Client: The target is the BarA-associated response regulator UvrY from Methylophaga thiooxydans: MKSVMIVDDHSAVRMGLKQLVEQIPNLEVIGEASTGEIAYDCYTKLMPDLVIIDLSMPGVGGVESIRKILSRKESPKIIVYTMHDEIIHVRKAMEAGASAYVLKSENVDDLILAIEKVMSSQRYLSEVVAQKLAIESVSEDILPIERLSAREYEVFCFLVKGMKVGEIAKLLAISSKTVATYQTQLKQKLHINSSVDLVIHAVKSGILSLEKQGNSL

The starting minibinder is: RRRRRRRRRRARFRLMQALFEEQFDELIREYHEERRAARGAGLSEEERRRLRDIYIRQLFKIRDKYRKEVRKYGENDGSIVQRFFAKAYRLLYQ

This is the structural model for those sequences.
Amino acid sequence: MKSVMIVDDHSAVRMGLKQLVEQIPNLEVIGEASTGEIAYDCYTKLMPDLVIIDLSMPGVGGVESIRKILSRKESPKIIVYTMHDEIIHVRKAMEAGASAYVLKSENVDDLILAIEKVMSSQRYLSEVVAQKLAIESVSEDILPIERLSAREYEVFCFLVKGMKVGEIAKLLAISSKTVATYQTQLKQKLHINSSVDLVIHAVKSGILSLEKQGNSL
Amino acid sequence: RRRRRRRRRRARFRLMQALFEEQFDELIREYHEERRAARGAGLSEEERRRLRDIYIRQLFKIRDKYRKEVRKYGENDGSIVQRFFAKAYRLLYQ
């Protein structure tokens, strides 16, 4: 019997995941968490064999939770299960040591296959994710945006969309002071001194997509 | 054993429903972010209405995709679709 912890801030998704995992032979859900901070605390108490974790959570975020959990001497297998399909999130999660990256936008059976592979001590990437990573590895230029942490990247995207620090703080469920710290850090990493530079980097990185700007239906 | 296979099918169906609910919630959140950005950038009321209409079309696409998935499970989804749209319309047209 292998133990599973589920980490996702959407309660219906956690319930659905629990019901699905409990139908898989030799697996038992022993814990749930709605934030990365709660997940780490629960992990230290429960020591699950597998963690299924979303990246879109308030607080420190999923990638930092993965790093923290995997920094321990005895650590679980980690499957990322998320809506985030951007290459930076995939790369950051796999670099942090995740065993699998599965998209919520794909068939539920991809998650079942990922669980089977990971419990057999294999890694799993869906074809879509694997293809994105393969394309990224052929590009020899690493964009400055890719130096950002996952949370810095999210803050950068919201700033480019014109959100104020207070609005970003509410959306991410963190303090305005923490958002300001991320803003300072991302500006240093991107060598940005002005708002105009911020917009220029967003266009170069594809975050201000011509698709969204050009889609004036 | 037959009961376990039926429970697995129901579990897949319920997770699929939860994922579409999450997708609706995310689309509404994205709309609010884009609306705030549009207001801060000084877009006209007409330009903001076009933004809203883009998101309404995306809601219809998600609904149609959801209906196709539900049919694969042999289920009827009318009340769940209505609840999703009631939530979405309340937030988009406030």
């Amino acid at each position: 019997m292998k133990s599973v912890m589920i980490v996702d801030d959407h309660s219906a998704v956690r319930m659905g995941l629990k019901q699905l995992v409990e139908q898989i032979p030799n697996l038992e859900v022993i814990g749930e968490a709605s934030t990365g901070e709660i997940a780490y605390d629960c992990y230290t108490k429960l020591m699950p064999d597998l963690v299924i974790i979303d990246l879109s959570m308030p607080g420190v975020g999923g990638v930092e939770s993965i790093r923290k959990i995997l920094s321990r001497k005895e650590s679980p297998k980690i499957i990322v299960y998320t809506m985030h399909d951007e290459i930076i999130h995939v790369r950051k999660a796999m670099e942090a040591g995740a065993s699998a990256y599965v998209l919520k936008s794909e068939n539920v059976d991809d998650l079942i296959l990922a669980i089977e592979k990971v419990m057999s001590s294999q890694r799993y990437l869906s074809e879509v994710v694997a293809q994105k990573l393969a394309i990224e590895s052929v590009s020899e230029d690493i964009l400055p945006i890719e130096r950002l942490s996952a949370r810095e990247y999210e803050v950068f995207c919201f700033l480019v969309k014109g959100m104020k620090v207070g609005e970003i703080a509410k959306l991410l469920a963190i303090s305005s002071k923490t958002v300001a710290t991320y803003q300072t850090q991302l500006k240093q990493k991107l060598h940005i001194n002005s708002s105009v530079d911020l917009v220029i980097h967003a266009v170069k990185s594809g975050i201000l997509s011509l698709e969204k700007q050009g889609n004036s239906l | 054993r037959r009961r376990r296979r039926r429970r697995r099918r129901r579990a897949r169906f319920r997770l699929m429903q939860a994922l579409f609910e999450e997708q609706f919630d995310e689309l509404i959140r994205e709309y609010h972010e884009e609306r705030r950005a549009a207001r801060g950038a000084g877009l006209s009321e007409e330009e903001r209405r076009r933004l809203r209409d883009i998101y309404i079309r995306q809601l219809f696409k998600i609904r149609d995709k959801y209906r196709k998935e539900v049919r694969k499970y042999g289920e009827n989804d009318g009340s769940i679709v209505q609840r999703f749209f009631a939530k979405a319309y309340r937030l988009l047209y406030q």

Consultant: All structures and binding effects here are computed predictions, not laboratory measurements.

Client: What do A11D and E30P do to the binder?

Consultant: The mutant is far inferior by the score. Both positions lie in helix 1, where A11 rests against target Q19 and L20, while E30 has no lasting partner. No reliable pose emerges. A charge beside leucine and a helix-breaking proline are both plausible causes.

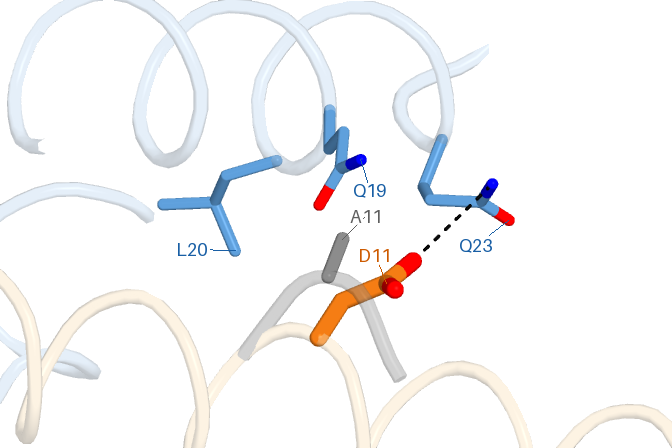
A11D near target Q19, L20 and Q23, with the old side chain gray, the new orange and target residues blue. These views use one predicted model apiece and draw its polar contacts as dashes; the description keeps to bonds found in a majority of the models.

Client: And R12G with L15K?

Consultant: They are predicted to weaken binding greatly. In helix 1, R12 forms a salt bridge with target D109, and L15 nestles against target G16, L17 and V108. Glycine cannot keep that bridge, and lysine brings charge to a nonpolar patch, which may explain why the pose becomes uncertain.

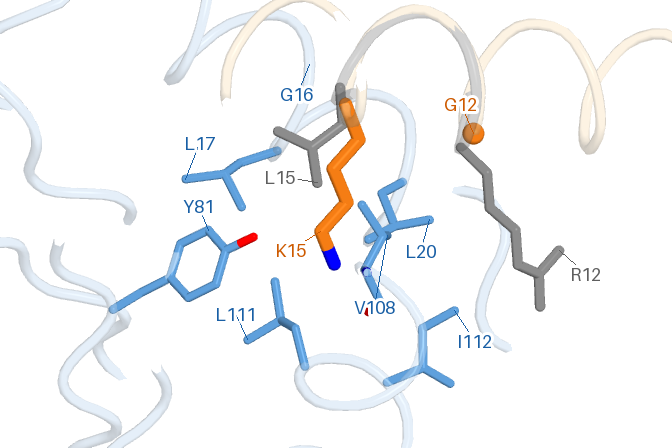
L15K and R12G overlaid on the earlier pose, near target G16, L17, L20 and V108.

Client: What about R36E and K65L?

Consultant: This mutant comes out far behind in the prediction. Position 36, in helix 1, has no stable contact either way, and K65, in helix 2, only grazes target S105 before leucine loses that touch. Such small contact changes don't explain the drop.

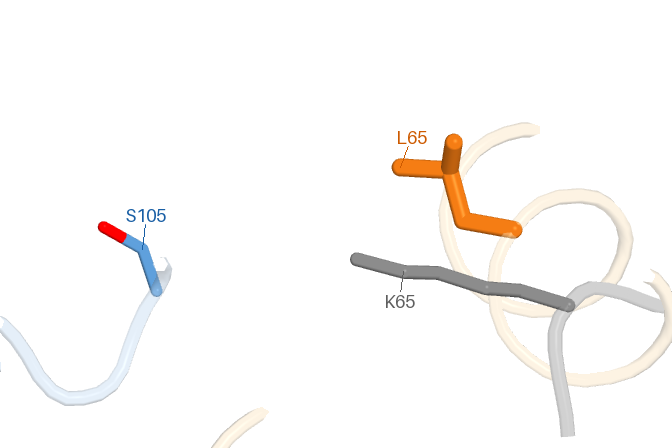
K65L beside target S105.

Client: Suppose K65L is paired with L15G?

Consultant: That is far inferior to the starting design by the score. No dependable pose is found. Glycine removes L15's nonpolar packing and may loosen the helix, but K65L was also in the previous mutant, so I can't blame position 15 alone.

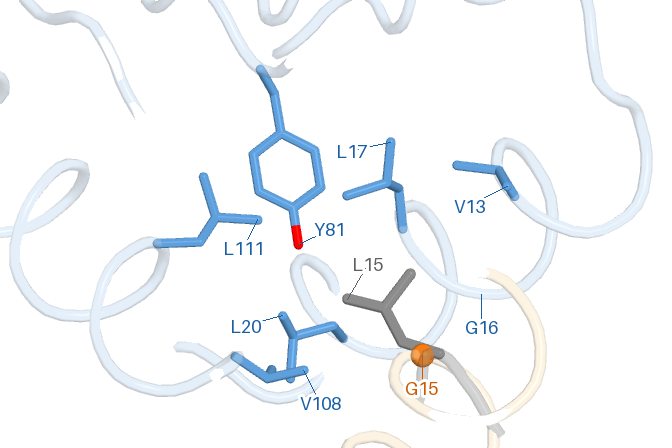
L15G overlaid on the earlier pose, near target G16, L17 and V108.

Client: How do A11V and A41L fare?

Consultant: They come out ahead in the prediction, and this mutant becomes the reference. V11 keeps target Q19 and L20 and adds Q23. At the far end of helix 1, L41 reaches target L159, where alanine had no regular partner. The pose shifts, bringing binder E33 onto target L208 and binder E34 onto target V199 and V203. Covering this second nonpolar patch probably helps.

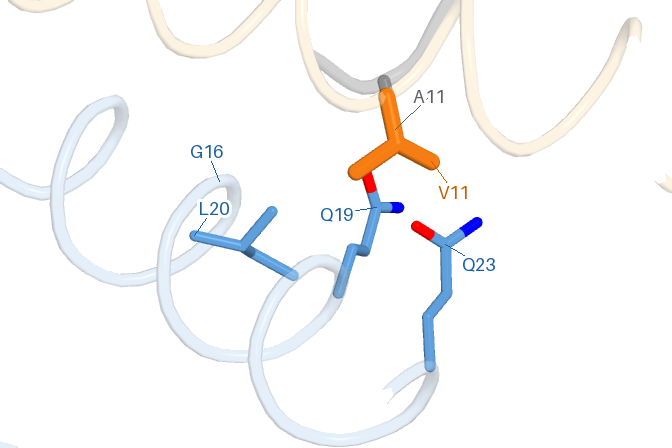
A11V near target Q19, L20 and Q23, with the old binder overlaid on the new pose.

Client: What if we add M16A and E34A?

Consultant: The pair is predicted to strengthen binding, so both join the reference. Position 16, in helix 1, has no persistent contact either way. A34 only brushes the target valines that E34 pressed against, so removing a charge there may help. In helix 2, Q58 gains a hydrogen bond to target K204, and K65 one to the backbone of target E106, though binder R36 leaves target K161.

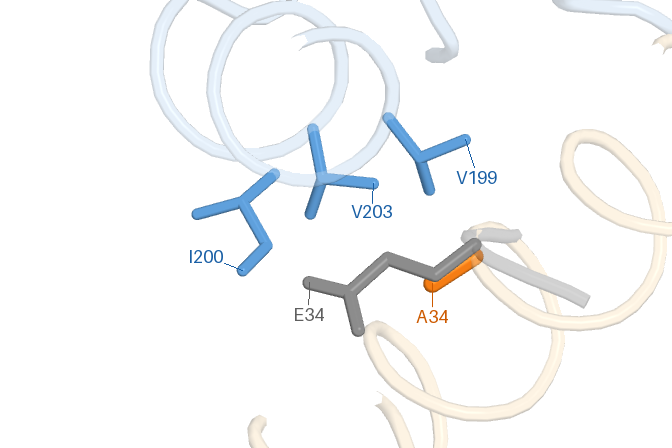
E34A beside target V199, I200 and V203.

Client: What happens with E22L and E33L?

Consultant: The mutant is level by the score, so the reference stays. In helix 1, E22 pairs with target K104 but lies near the target's acidic D8, D9 and D54. Leucine gives up both attraction and repulsion, perhaps an even trade, and touches target H10, M83 and K104. L33 meets target L208 just as glutamate did.

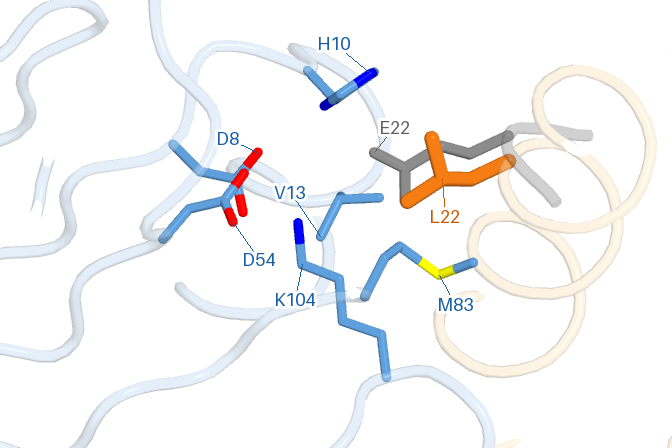
E22L among target D8, H10, D54, M83 and K104.

Client: And R48L with G78S?

Consultant: Predicted binding is essentially unchanged, and neither is kept. Position 48, in helix 2, and position 78, in a loop, don't engage the target before or after. Binder K65 swaps its backbone hydrogen bond with target E106 for a salt bridge.

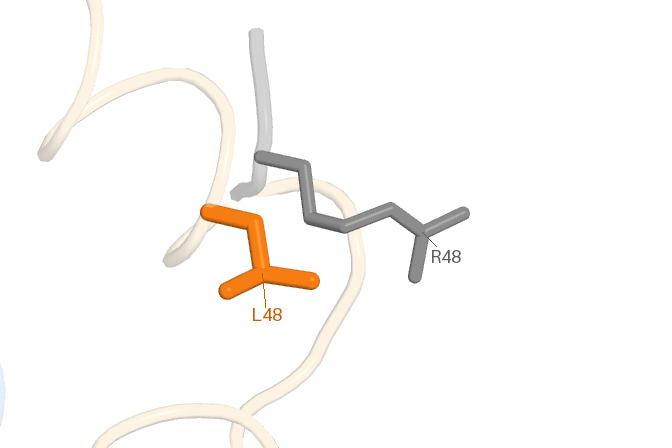
R48L, with no target residue close enough to draw.

Client: How about E47D and I54V?

Consultant: They draw level with the reference in the prediction and aren't adopted. Both shorten helix 2 side chains, yet D47 still meets target V196 and V54 still meets target I200. Binder R50 loses its salt bridge with target D197 at no evident net cost.

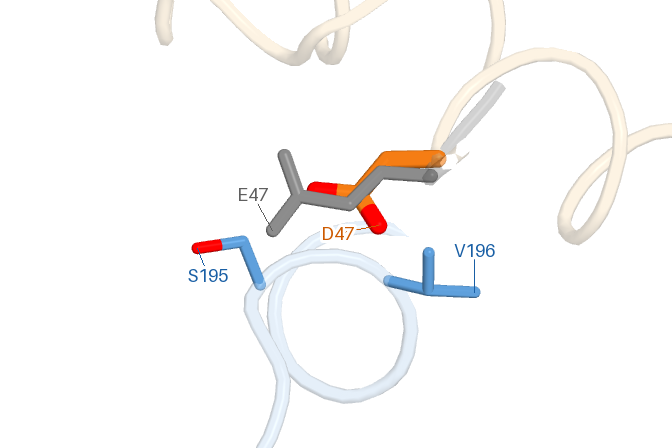
E47D near target S195 and V196.

Client: What does V11A with V81T do?

Consultant: It ties by the score, leaving the reference in place. A11 loses target Q23 but keeps Q19 and L20, and binder R12 gains packing against target V108 and I112. Position 81, in helix 3, stays out of contact. This suggests the earlier gain owed more to L41 than V11, though neither is isolated.

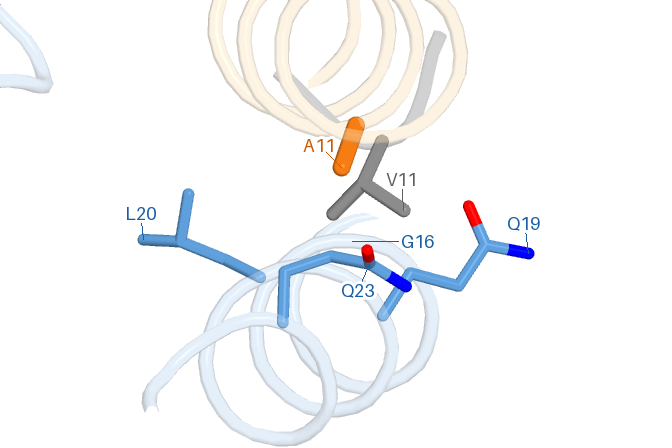
V11A near target Q19, L20 and Q23.

Client: And E30G with E33L?

Consultant: No real change in binding is predicted, so the reference holds. E30 now lies against target V203 and forms a salt bridge with K204, whereas glycine merely skims V203. L33 retains target L208. The polar links from binder R50, Q58 and K65 also disappear, so they seem dispensable here.

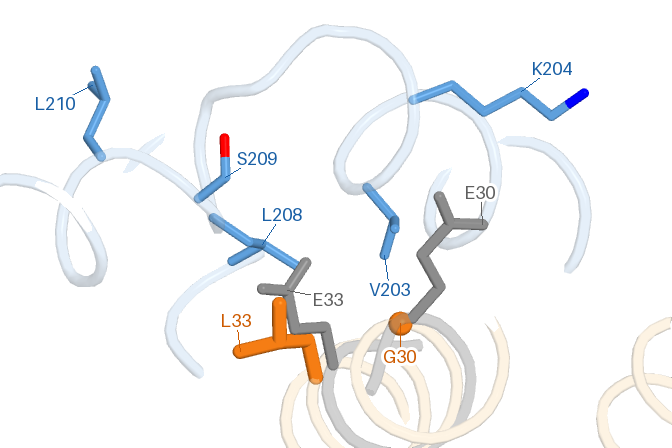
E33L and E30G near target V203, K204 and L208.

Client: What about A38I and L43E?

Consultant: This mutant comes out even in the prediction and is set aside. In helix 1, I38 packs against target V196 and V199, where alanine hardly reached V199. In the following loop, E43 gives up leucine's contacts with target S195 and V196. The gain and loss may cancel.

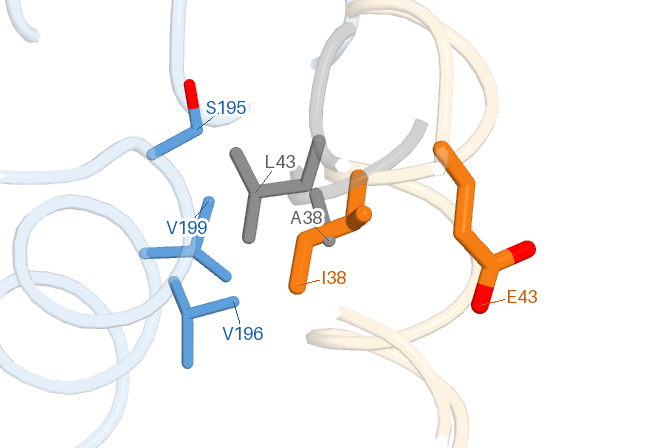
A38I and L43E near target S195, V196 and V199.

Client: How do R12H and L41A compare?

Consultant: They are inferior to the reference by the score. H12 touches target L20, V108 and I112 but loses the D109 salt bridge, and A41 scarcely reaches target L159. Either the lost charge pair or the reduced nonpolar cover could be responsible.

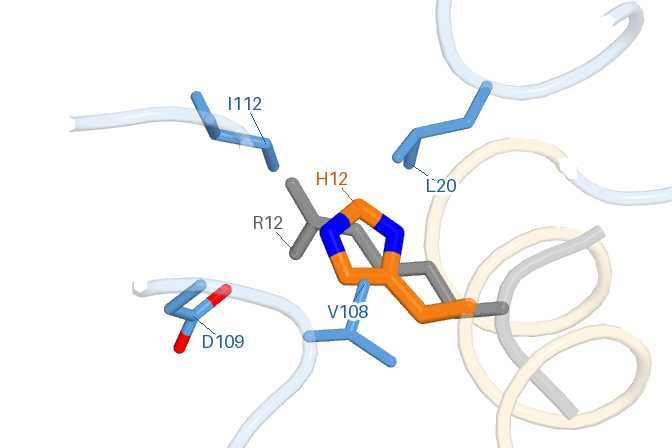
R12H among target L20, V108, D109 and I112.

Client: And E30A with R36K?

Consultant: They are on a par by the score, and the reference stands. Like glycine, A30 drops the bridge to target K204 and only grazes V203, again suggesting that glutamate is optional. K36 makes faint contact with target L159, V160 and G162, where arginine had none that lasted.

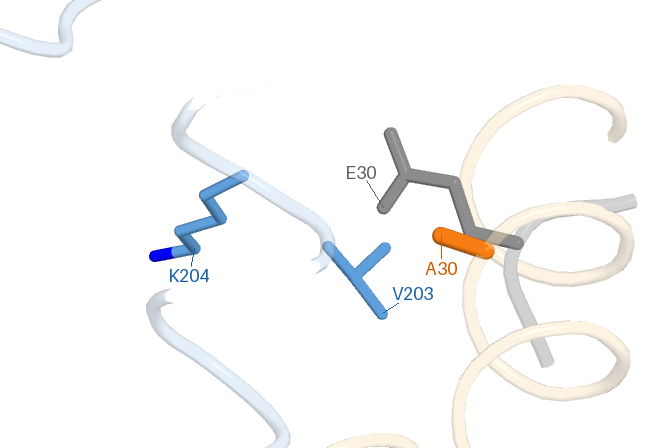
E30A beside target V203 and K204.

Client: What do L15I and L19E do?

Consultant: They are predicted to weaken binding sharply. I15 keeps target G16, L20 and V108 but loses V13 and L17. One helical turn along, L19 sits against target V13, Y81 and K104, while glutamate loses V13 and hydrogen-bonds to Y81. That bond probably cannot repay the lost packing and a partly buried charge.

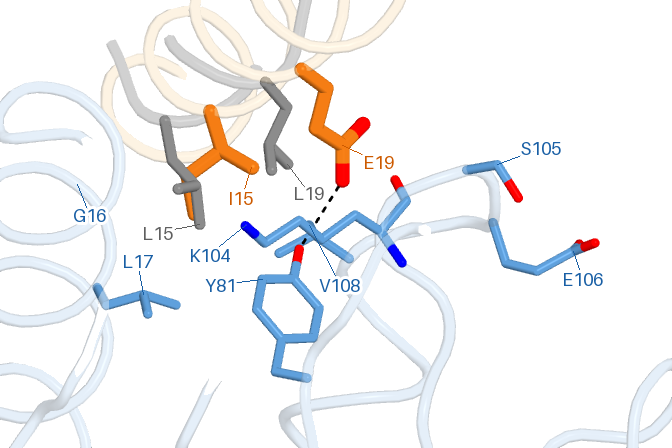
L15I and L19E near target G16, L17, Y81, K104 and V108.

Client: What about R12F and L15F?

Consultant: The mutant comes out behind in the prediction. F12 touches target L20 and V108 but, like histidine, forfeits the D109 bridge. F15 trades target V13 for Y81. The ring may fit less well than leucine, or the missing bridge may account for the decline.

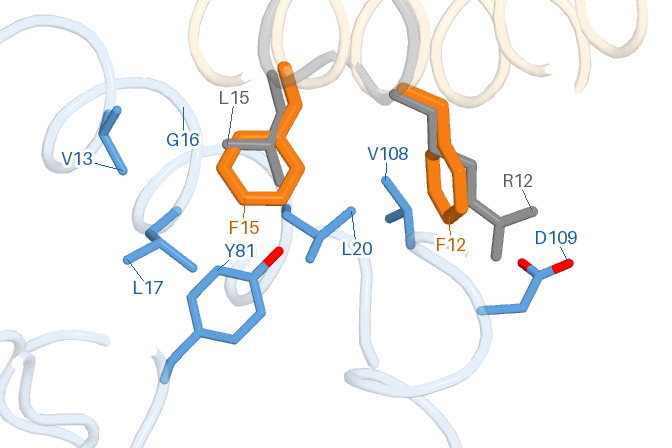
L15F and R12F near target V13, L20, Y81, V108 and D109.

Client: And L19I with E22Y?

Consultant: That mutant is inferior by the score. I19 keeps target Y81 and K104 but loses V13, as glutamate did. Y22 adds target M83 but gives up the K104 salt bridge. Since L22 also lacked that bridge in a mutant that tied, I suspect isoleucine's shape or tyrosine's bulk.

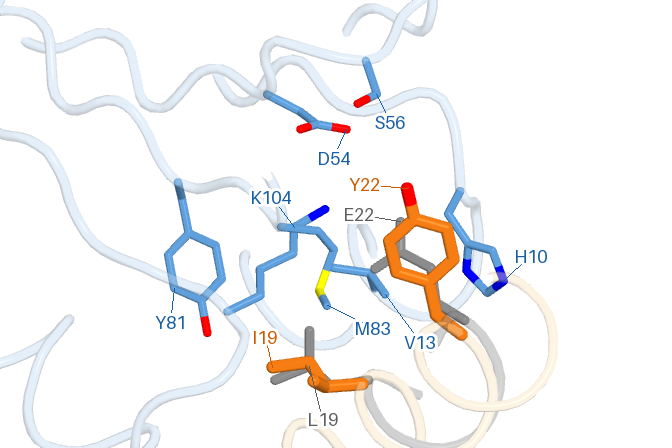
E22Y and L19I near target H10, V13, Y81, M83 and K104.

Client: Which design is best overall?

Consultant: The reference carrying A11V, M16A, E34A and A41L, which comes out far ahead of the start in the prediction, with a confidently modelled interface: RRRRRRRRRRVRFRLAQALFEEQFDELIREYHEARRAARGLGLSEEERRRLRDIYIRQLFKIRDKYRKEVRKYGENDGSIVQRFFAKAYRLLYQ

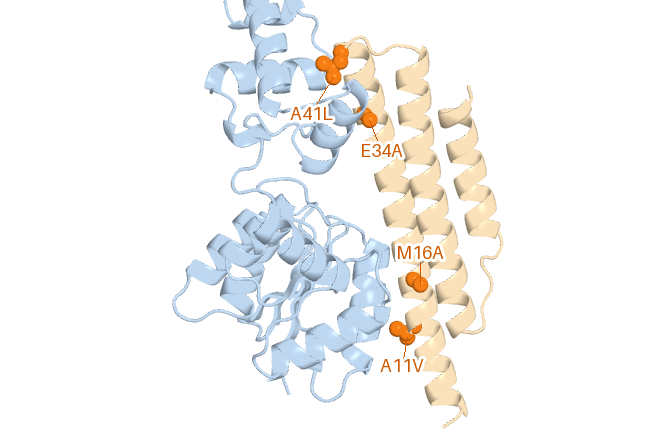
The final complex, with the target pale blue, the binder pale orange and side chains that differ from the start as orange spheres.

Client: So what does this target want from a binder?

Consultant: The predictions favor a long helix spanning two nonpolar patches, though paired substitutions leave individual roles inferred. At the first, they favor binder leucines at 15 and 19 against target V13, L17, Y81 and V108, alanine or valine at 11, and arginine at 12 facing target D109.

At the second, they favor binder L41 against target L159 and a small, uncharged residue at 34. Binder A37, L43, L51 and I54 cover the surface around target V196, V199 and I200. Positions 30, 33, 47 and 54 look tolerant of the replacements tried.

The predictions argue against charge at 11, 15 or 19, reshaping those two leucines, and proline within helix 1. Replacing K65 with leucine also looks risky, although its contacts don't show why.